The target is a ClbS/DfsB family four-helix bundle protein from Bacillaceae, and the binder is a nanobody.

Target sequence: MARPQNKEDLIQASNDHFAELFQRIQSIPEPLRTNEFEFPGLNRSIRDLICHLHEWHLFLENWYTTGMNGEKPAMPAEGYTWRTTPDLNRSIQEKYSRTELSVGIDLVKESHERMMELIESHTNEELFTKKYYKWPGTSSLGAYFVSNTSSHYVWANKIIKKYENHLKRNKVSHKN

Starting nanobody, the first template: EVQLVESGGGLVQAGGSLRLSCVASGITSFKHFLAWYRQPPGNERDWVATILGSLIQYADSVKGRFTVSRDNAKNTLYLQMNSLEPEDTATYYCWDQRHKIWGQGTLVTVSS

Here is the predicted structure of the unmutated complex.
């Protein structure tokens, strides 16, 4: 579970945690995949989680494209600062509130593949040498990818595991 | 060997249009981060437009006049240039970020 610090580990962790995410979703009976979670949080369902991951991939694509063109990206998004990220995340949840789970799955699978292609297009030095590119500031390009892939998938996996545990408790309760 | 070949440049009067093409050869995938740059005579190479998936961005100086597009089946990147001005005079290059390669360039001259 260590945070990746090189290209090879980043690719491995991102693909492993992404595969784990979908294996976990598939282990949930299909009728239960669309339920709202019984515990608090902004993201109320599996759909909310995977669309949230997808939108952050799109934010990273915008930062990357703007920065690699030689301009300064507005991070995390236009009209937001890192301090107002909770408001941004609320807008993401609203944006996808009518998106079907199957559509959300297709979207995040496609954006995950694009994330992996971008990572592959760089050398280890380009990814993990701090200040190699100007636009990430004092961080590395790889750190931005880690935060939006492997580490973000770990977060999503934890929430879906919590949902699985709630389902097991409810199943045991109904046995009686 | 991986190559990018631009074409479609030439001499055009102000207000005219040109369509540039960039054809990739020796590449298994020409669909990632692709861009157009231009180098005016005696100046540095300037960014013009970028396409990454469905994301398209333009430099302010060309927005509304230039359109980038891609034909994945032909491994070709296009730049449609309308309402050309003398300041658009430059050698135009296509850039493939994944393979870190430039084309050889195509000269566009816009006369007043």
């Amino acid at each position: 579970m260590a945070r990746p610090q090189n290209k090879e580990d980043l690719i491995q962790a991102s693909n492993d945690h992404f595969a784990e995410l979908f294996q976990r979703i598939q282990s949930i009976p299909e009728p239960l995949r669309t339920n709202e979670f019984e515990f608090p949080g902004l993201n109320r369902s599996i759909r909310d989680l995977i669309c949230h991951l997808h939108e952050w991939h799109l934010f990273l694509e915008n930062w990357y494209t703007t920065g690699m063109n030689g301009e300064k990206p507005a991070m995390p998004a236009e009209g937001y600062t890192w301090r107002t990220t909770p408001d941004l995340n609320r807008s993401i949840q609203e944006k996808y509130s009518r998106t079907e789970l199957s559509v959300g799955i297709d979207l995040v699978k496609e954006s995950h593949e694009r994330m992996m292609e971008l990572i592959e297009s760089h050398t280890n030095e380009e990814l993990f040498t701090k200040k190699y590119y100007k636009w990430p500031g004092t961080s590395s390009l790889g750190a931005y990818f880690v935060s939006n892939t492997s580490s973000h998938y770990v977060w999503a996996n934890k929430i879906i595991k919590k949902y699985e545990n709630h389902l097991k408790r409810n199943k045991v309760s109904h046995k009686n | 060997e991986v190559q990018l070949v631009e074409s479609g440049g030439g001499l055009v009067q102000a207000g005219g249009s040109l369509r540039l093409s960039c054809v990739a050869s020796g590449i298994t995938s020409f669909k990632h981060f692709l861009a157009w740059y231009r180098q005016p005579p005696g100046n540095e190479r300037d960014w013009v437009a970028t396409i990454l998936g469905s994301l398209i961005q333009y430099a302010d100086s060309v927005k509304g006049r230039f359109t980038v597009s891609r034909d994945n089946a032909k491994n070709t990147l296009y730049l449609q240039m309308n309402s050309l001005e003398p300041e658009d005079t430059a050698t135009y290059y296509c850039w493939d970020q994944r393979h870190k390669i430039w084309g050889q360039g195509t000269l566009v001259t816009v006369s007043s």

Structures and outcomes alike are computed, not measured: the effect of each sequence change is inferred from how a structure prediction model judges the interface.

## Thr50Leu + Arg98Leu

In the template, Thr50 (CDR2) lies against the target's Thr65 and hydrogen-bonds to its Asn69. Arg98 (CDR3) makes only marginal contact with the target's Glu117 and Ser121. Both substitutions install leucine.

In terms of binding the target, the pair presumably makes the binder far inferior to the template, which is retained. The model settles on no reliable placement, so there are no new contacts to read. Leucine cannot replace the hydrogen bond of Thr50 or the positive charge of Arg98, but the two losses cannot be separated here.

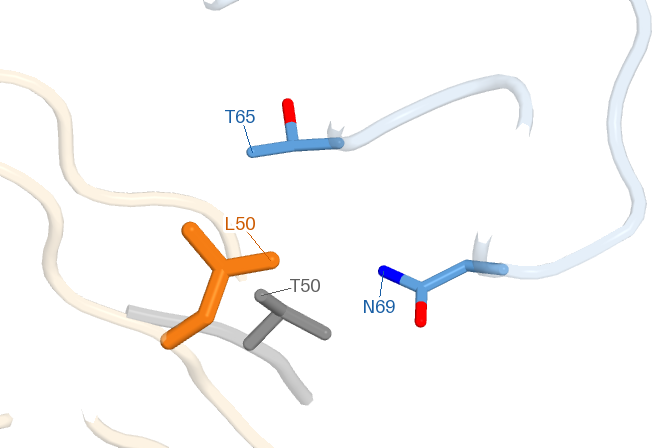
Close-up of Thr50Leu, with the old side chain in gray, the new one in orange and target residues Thr65 and Asn69 in blue. These views use one predicted model apiece and draw its polar contacts as dashes; some don't hold up in repeat predictions, and the text doesn't count them.

## His32Leu + Lys100Ile

His32 (CDR1) rests on the target's Glu117. Lys100 (CDR3) forms a salt bridge with the target's Glu126 and hydrogen-bonds to the backbone of its Ser121.

The entry for this double variant lists its predicted effect on binding as strongly unfavorable, and the template stays as it was. Again no dependable pose emerges. Two polar side chains facing acidic residues become aliphatic, which probably costs electrostatic complementarity, though the share of each substitution is unknown.

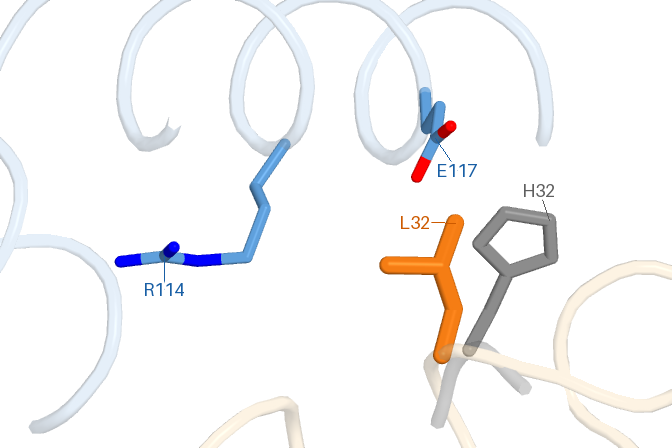
Close-up of His32Leu, laid onto the earlier design's pose, with target residues Arg114 and Glu117.

## Phe33Leu

Phe33 (CDR1) sits against Tyr64, Thr65 and Met68 of the target.

Here's the takeaway for Phe33Leu: predicted binding improves, and Leu33 enters the template. The new side chain keeps Tyr64 and reaches the target's Leu118. Elsewhere, Gln57 gains a hydrogen bond to the target's Thr65 and Arg98 now lies against its Glu120, while Trp47 and Thr50 lose their hydrogen bonds to its Asn69. A smaller hydrophobic group possibly lets the neighboring loops settle better.

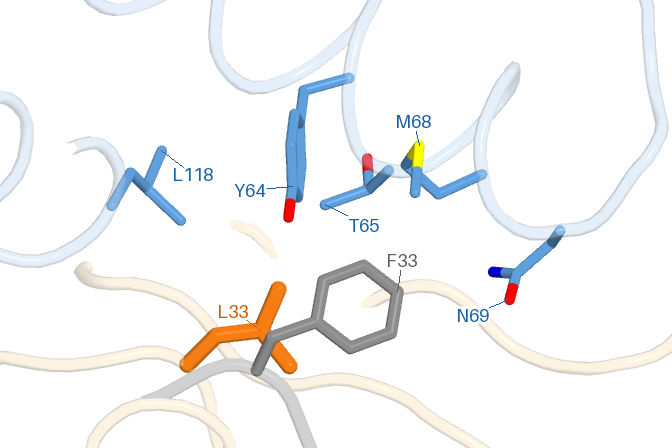
Close-up of Phe33Leu with target residues Tyr64, Thr65, Met68, Asn69 and Leu118.

## Ile56Thr

Ile56 (CDR2) has no steady contact with the target in the template.

Ile56Thr presumably leaves the binder on par with the template, which is kept unchanged. Thr56 makes no steady contact either. The likely reason is simple: a side chain away from the interface has little to gain or lose there.

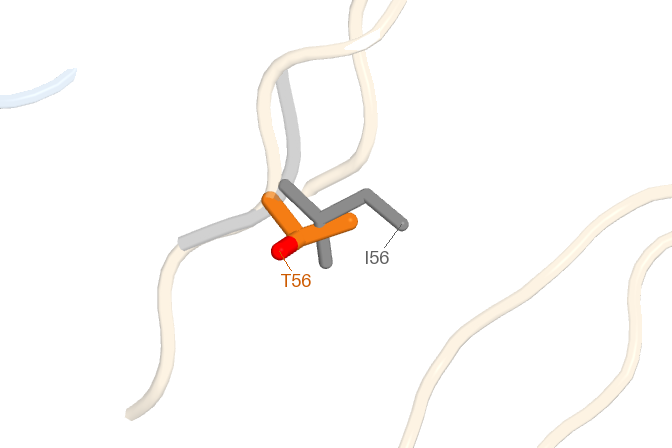
Close-up of Ile56Thr, where no target residue is close enough to be drawn.

## Leu52Met

Leu52 (CDR2) contacts Glu61, Thr65 and Leu118 of the target.

The predicted effect of Leu52Met on binding is listed as unfavorable, so Leu52 remains. Met52 still meets the target's Glu61 and Leu118 but no longer Thr65. Methionine is also hydrophobic, yet it is longer and more flexible, and may fill this site less neatly.

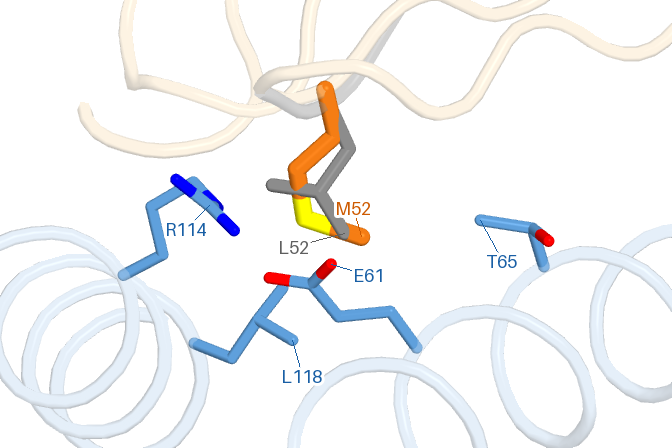
Close-up of Leu52Met with target residues Glu61, Thr65, Arg114 and Leu118.

## Leu33Val

Leu33, carried in the template since Phe33Leu, covers the target's Tyr64 and Leu118.

The takeaway for Leu33Val is that predicted binding deteriorates; Leu33 is retained. Val33 only grazes the same two target residues. Valine is shorter, and probably cannot reach far enough to bury itself against them.

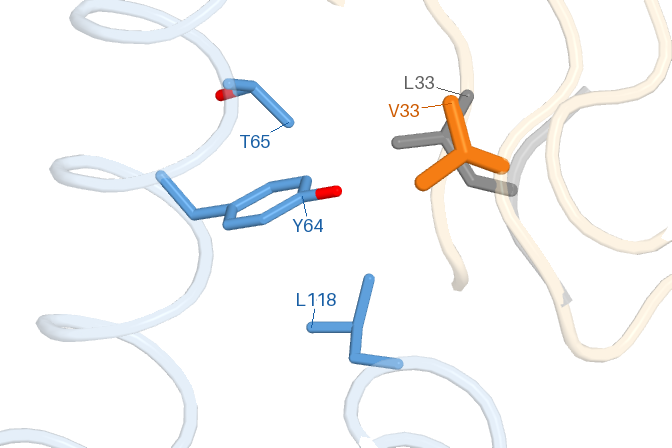
Close-up of Leu33Val with target residues Tyr64, Thr65 and Leu118.

## Thr50Ile + Gly53Asn

Thr50 now has only light contact with the target's Thr65 and Asn69, and Gly53 (CDR2) is similarly marginal near its Arg114.

In terms of binding the target, this pair presumably makes the binder inferior to the template, which does not change. Both new side chains do gain contact, Ile50 with the target's Asn69 and Asn53 with its Arg114. However, Gln57 loses its hydrogen bond to the target's Thr65, and Gln97 loses one to its Tyr64. Extra contact area may not repay those polar losses, and neither substitution can be blamed alone.

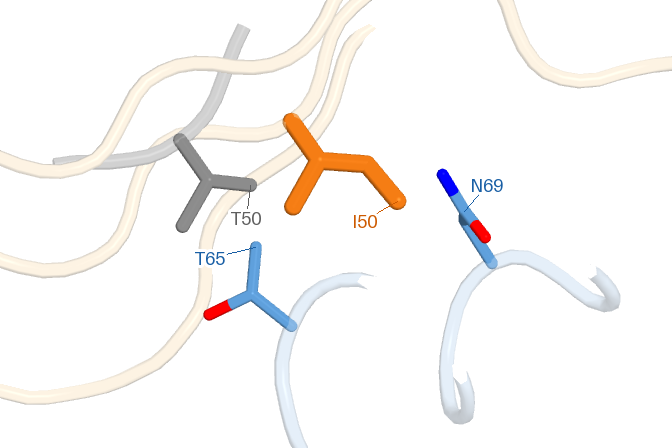
Close-up of Thr50Ile with target residues Thr65 and Asn69.

## Lys31Phe

Lys31 (CDR1) forms a salt bridge with the target's Glu113.

The entry for Lys31Phe lists its predicted effect on binding as favorable, and Phe31 joins the template. The aromatic ring lies across Arg114, Glu117 and Leu118 of the target, and the backbone of Phe31 hydrogen-bonds to Glu117. The salt bridge is gone, but a broad aromatic surface probably covers more of this helix than the lysine did.

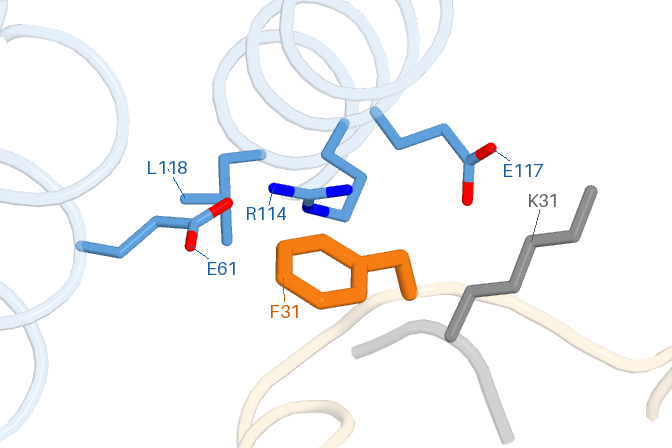
Close-up of Lys31Phe, the old binder laid onto the new pose, with target residues Glu61, Arg114, Glu117 and Leu118.

## Gln57Ser

Gln57 (CDR2) lies on the target's Thr65 and hydrogen-bonds to its Thr66, both side chain and backbone, and to its Asn69.

Here's the takeaway for Gln57Ser: predicted binding holds steady, and the template keeps Gln57. Ser57 retains only the hydrogen bond to the target's Asn69. Leu55 gains contact with the target's Glu61 and Arg98 gains a hydrogen bond to the backbone of its Glu117, which may offset what the shorter side chain gives up.

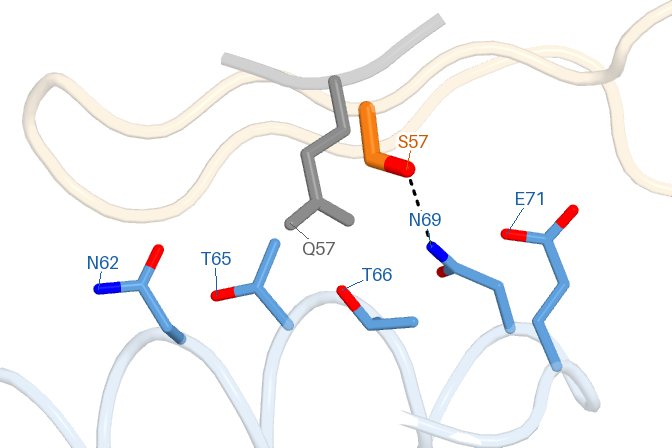
Close-up of Gln57Ser with target residues Asn62, Thr65, Thr66, Asn69 and Glu71.

## Thr50Asn + Gln57Ser

Thr50 contacts the target's Thr65 and Asn69, with a hydrogen bond to the latter. Gln57 is as described for the previous variant.

The pair presumably makes the binder superior to the template, so Asn50 and Ser57 are both carried forward. The side chain of Asn50 hydrogen-bonds to the backbone of the target's Thr65, and Ser57 rests on the same residue. Since Gln57Ser alone is predicted to be neutral, the gain seems to depend on Asn50, whose polar amide suits an exposed backbone. Asn50 beside Gln57 is untested.

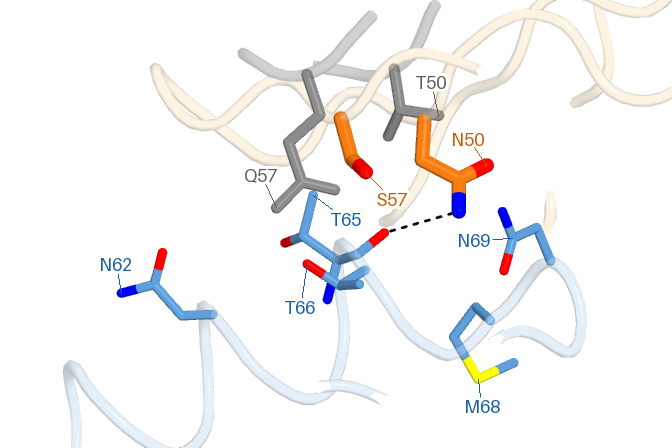
Close-up of Thr50Asn + Gln57Ser with target residues Asn62, Thr65, Thr66, Met68 and Asn69.

## Asn50Leu

Asn50 holds the backbone of the target's Thr65 through its side chain.

The predicted effect of Asn50Leu on binding is listed as strongly unfavorable; Asn50 stays. No trustworthy pose is obtained, so the new contacts are unknown. Leucine is similar in size but cannot hydrogen-bond through its side chain, which points to polarity as the feature that matters.

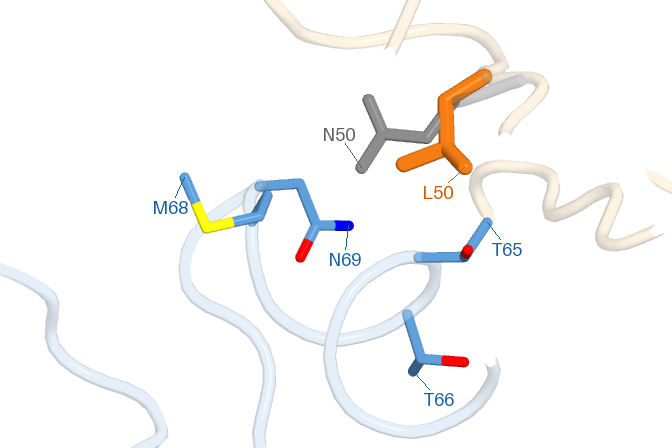
Close-up of Asn50Leu, laid onto the earlier design's pose, with target residues Thr65, Thr66, Met68 and Asn69.

## Phe31Leu

Phe31 touches Glu61, Arg114, Glu117 and Leu118 of the target.

The takeaway for Phe31Leu is that predicted binding deteriorates sharply, and Phe31 is kept. Leu31 meets only the target's Glu117, while Leu52 and Ser57 both lose contact with its Thr65. Leucine lacks the breadth of the aromatic ring, and probably leaves much of this surface uncovered.

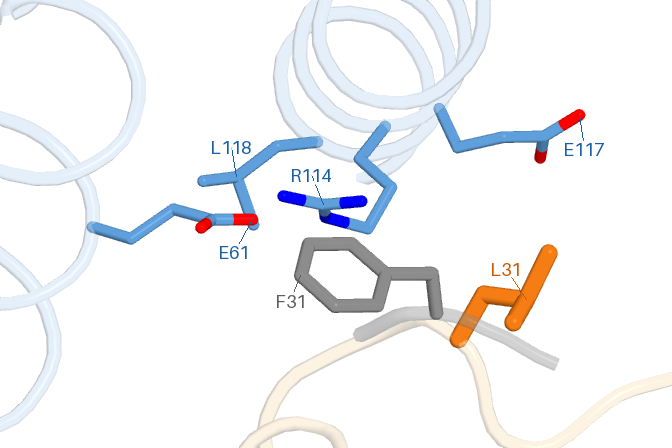
Close-up of Phe31Leu with target residues Glu61, Arg114, Glu117 and Leu118.

## Leu55Arg + Ile56Leu

Leu55 (CDR2) rests on Glu61, Asn62 and Thr65 of the target; Ile56 grazes Thr65.

In terms of binding the target, this pair presumably makes the binder inferior to the template, which stands. Arg55 keeps all three contacts and adds a salt bridge with the target's Glu61 and a hydrogen bond to the backbone of its Leu58. Leu56 changes little. The contacts at these positions do not explain the decline, although the binder's Asp60 now lies near the target's Glu71, a possible source of repulsion.

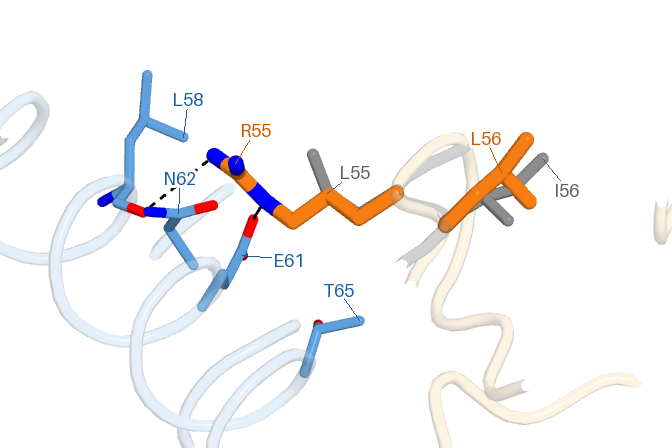
Close-up of Leu55Arg + Ile56Leu with target residues Leu58, Glu61, Asn62 and Thr65.

## Leu33Tyr

Leu33 now sits on the target's Tyr64 and Met68.

The entry for Leu33Tyr lists its predicted effect on binding as unfavorable, and Leu33 remains. Tyr33 keeps both contacts and hydrogen-bonds to the backbone of the target's Met68 and Asn69. Yet Leu52 loses the target's Glu61 and Ser57 loses its Thr65. The larger side chain may disturb its neighbors by more than its new bonds return.

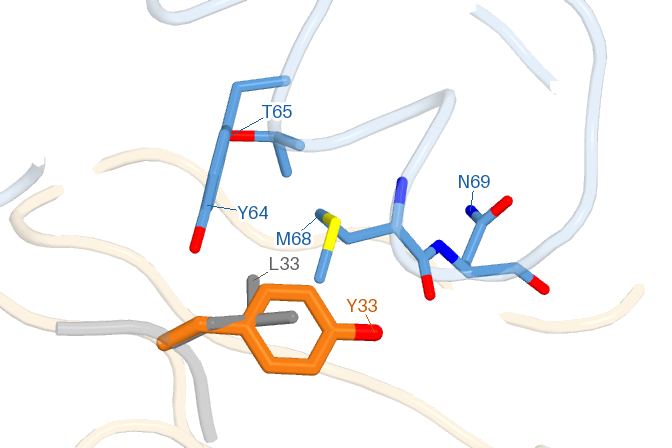
Close-up of Leu33Tyr with target residues Tyr64, Thr65, Met68 and Asn69.

## Lys100Asn

Lys100 forms a salt bridge with the target's Glu126.

Here's the takeaway for Lys100Asn: predicted binding deteriorates, and Lys100 is retained. Asn100 has no steady partner. Gln97 (CDR3) trades its hydrogen bond to the target's Tyr133 for others to Tyr64 and Ser121, evidently without full compensation. Asparagine is shorter and uncharged, so it cannot replace the salt bridge.

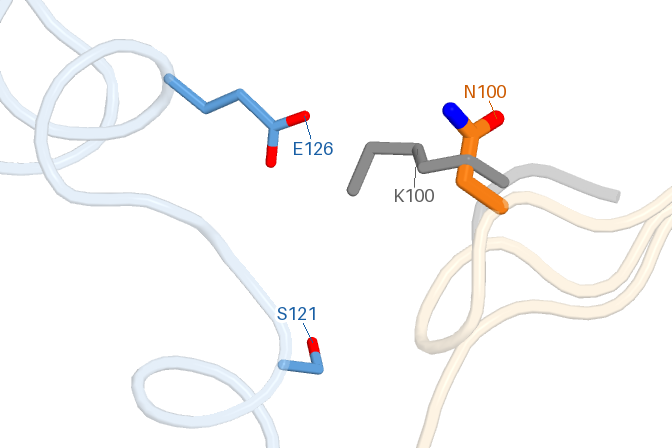
Close-up of Lys100Asn with target residues Ser121 and Glu126.

## Asn50Arg

Asn50 is again the residue bound to the backbone of the target's Thr65.

Asn50Arg presumably makes the binder far inferior to the template, which is unchanged. The nanobody adopts a different pose, in which Arg50 lies against the target's Ser121 and hydrogen-bonds to it. A long, charged side chain probably does not fit the site that asparagine occupies.

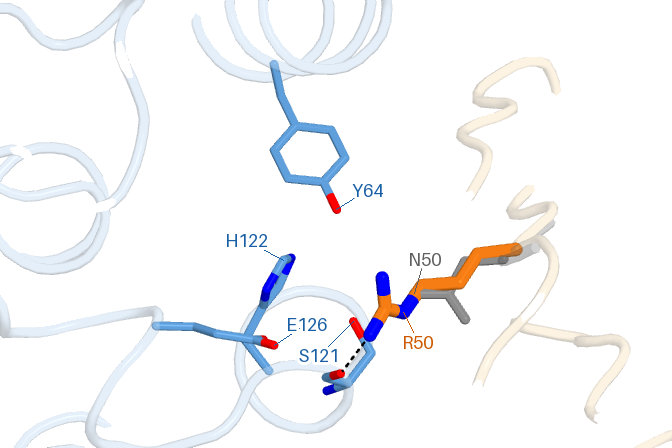
Close-up of Asn50Arg, the old binder laid onto the new pose, with target residues Tyr64, Ser121, His122 and Glu126.

## Ser57Tyr + Arg98Met

Ser57 rests on the target's Thr65, and Arg98 on its Glu120 and Ser121.

The predicted effect of this pair on binding is listed as strongly unfavorable, and the template stands. Tyr57 gains a hydrogen bond to the target's Glu61, and Met98 keeps its contacts while adding Glu117. But the pose shifts, and Phe31 loses Glu61, Arg114 and Glu117. Added bulk at 57 or lost charge at 98 could be responsible; the pair does not say which.

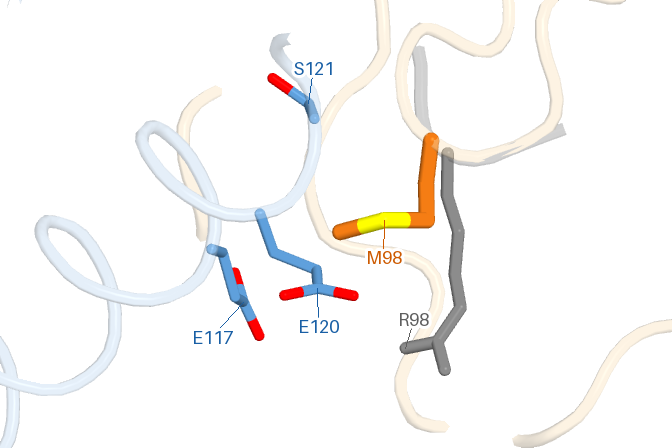
Close-up of Arg98Met, the old binder laid onto the new pose, with target residues Glu117, Glu120 and Ser121.

## Final design

The overall best is the template carrying Lys31Phe, Phe33Leu, Thr50Asn and Gln57Ser, predicted to bind far better than the starting nanobody.

Final sequence: EVQLVESGGGLVQAGGSLRLSCVASGITSFFHLLAWYRQPPGNERDWVANILGSLISYADSVKGRFTVSRDNAKNTLYLQMNSLEPEDTATYYCWDQRHKIWGQGTLVTVSS

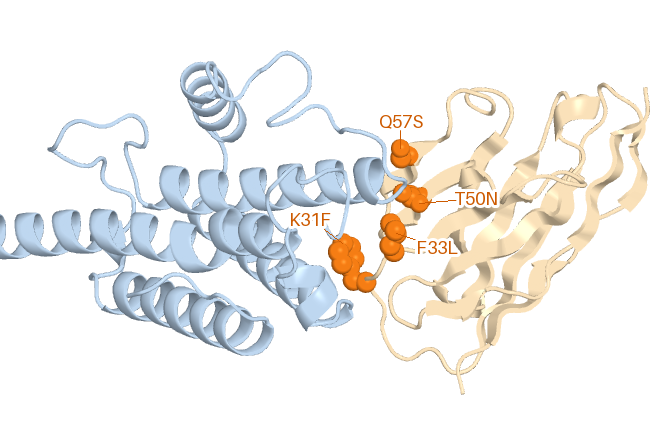
The whole final complex, with the target in pale blue, the binder in pale orange and the side chains that differ from the start as orange spheres.

## What this target wants from a binder

The predictions favor a hydrophobic center with polar contacts around it. At position 31, a broad aromatic side chain covers the target's Glu61, Arg114, Glu117 and Leu118; leucine is too small a substitute. Position 33 wants a mid-sized aliphatic group against Tyr64 and Met68: leucine is preferred to valine, phenylalanine and tyrosine. Leucine also outperforms methionine at 52, and probably arginine at 55, where the test included a second substitution.

Position 50 calls for a compact polar residue that can hydrogen-bond near the target's Thr65. Leucine and arginine are both strongly disfavored, and isoleucine fares poorly in combination. Position 57 tolerates glutamine or serine, while tyrosine is doubtful. In CDR3, Lys100 is best kept opposite the target's Glu126, and a positive charge at 98, near Glu120, seems prudent, although its replacements were only tested in pairs. The main things to avoid are greasy or oversized side chains at 50, loss of charge at 100, and the assumption that an added hydrogen bond or salt bridge must improve the whole interface.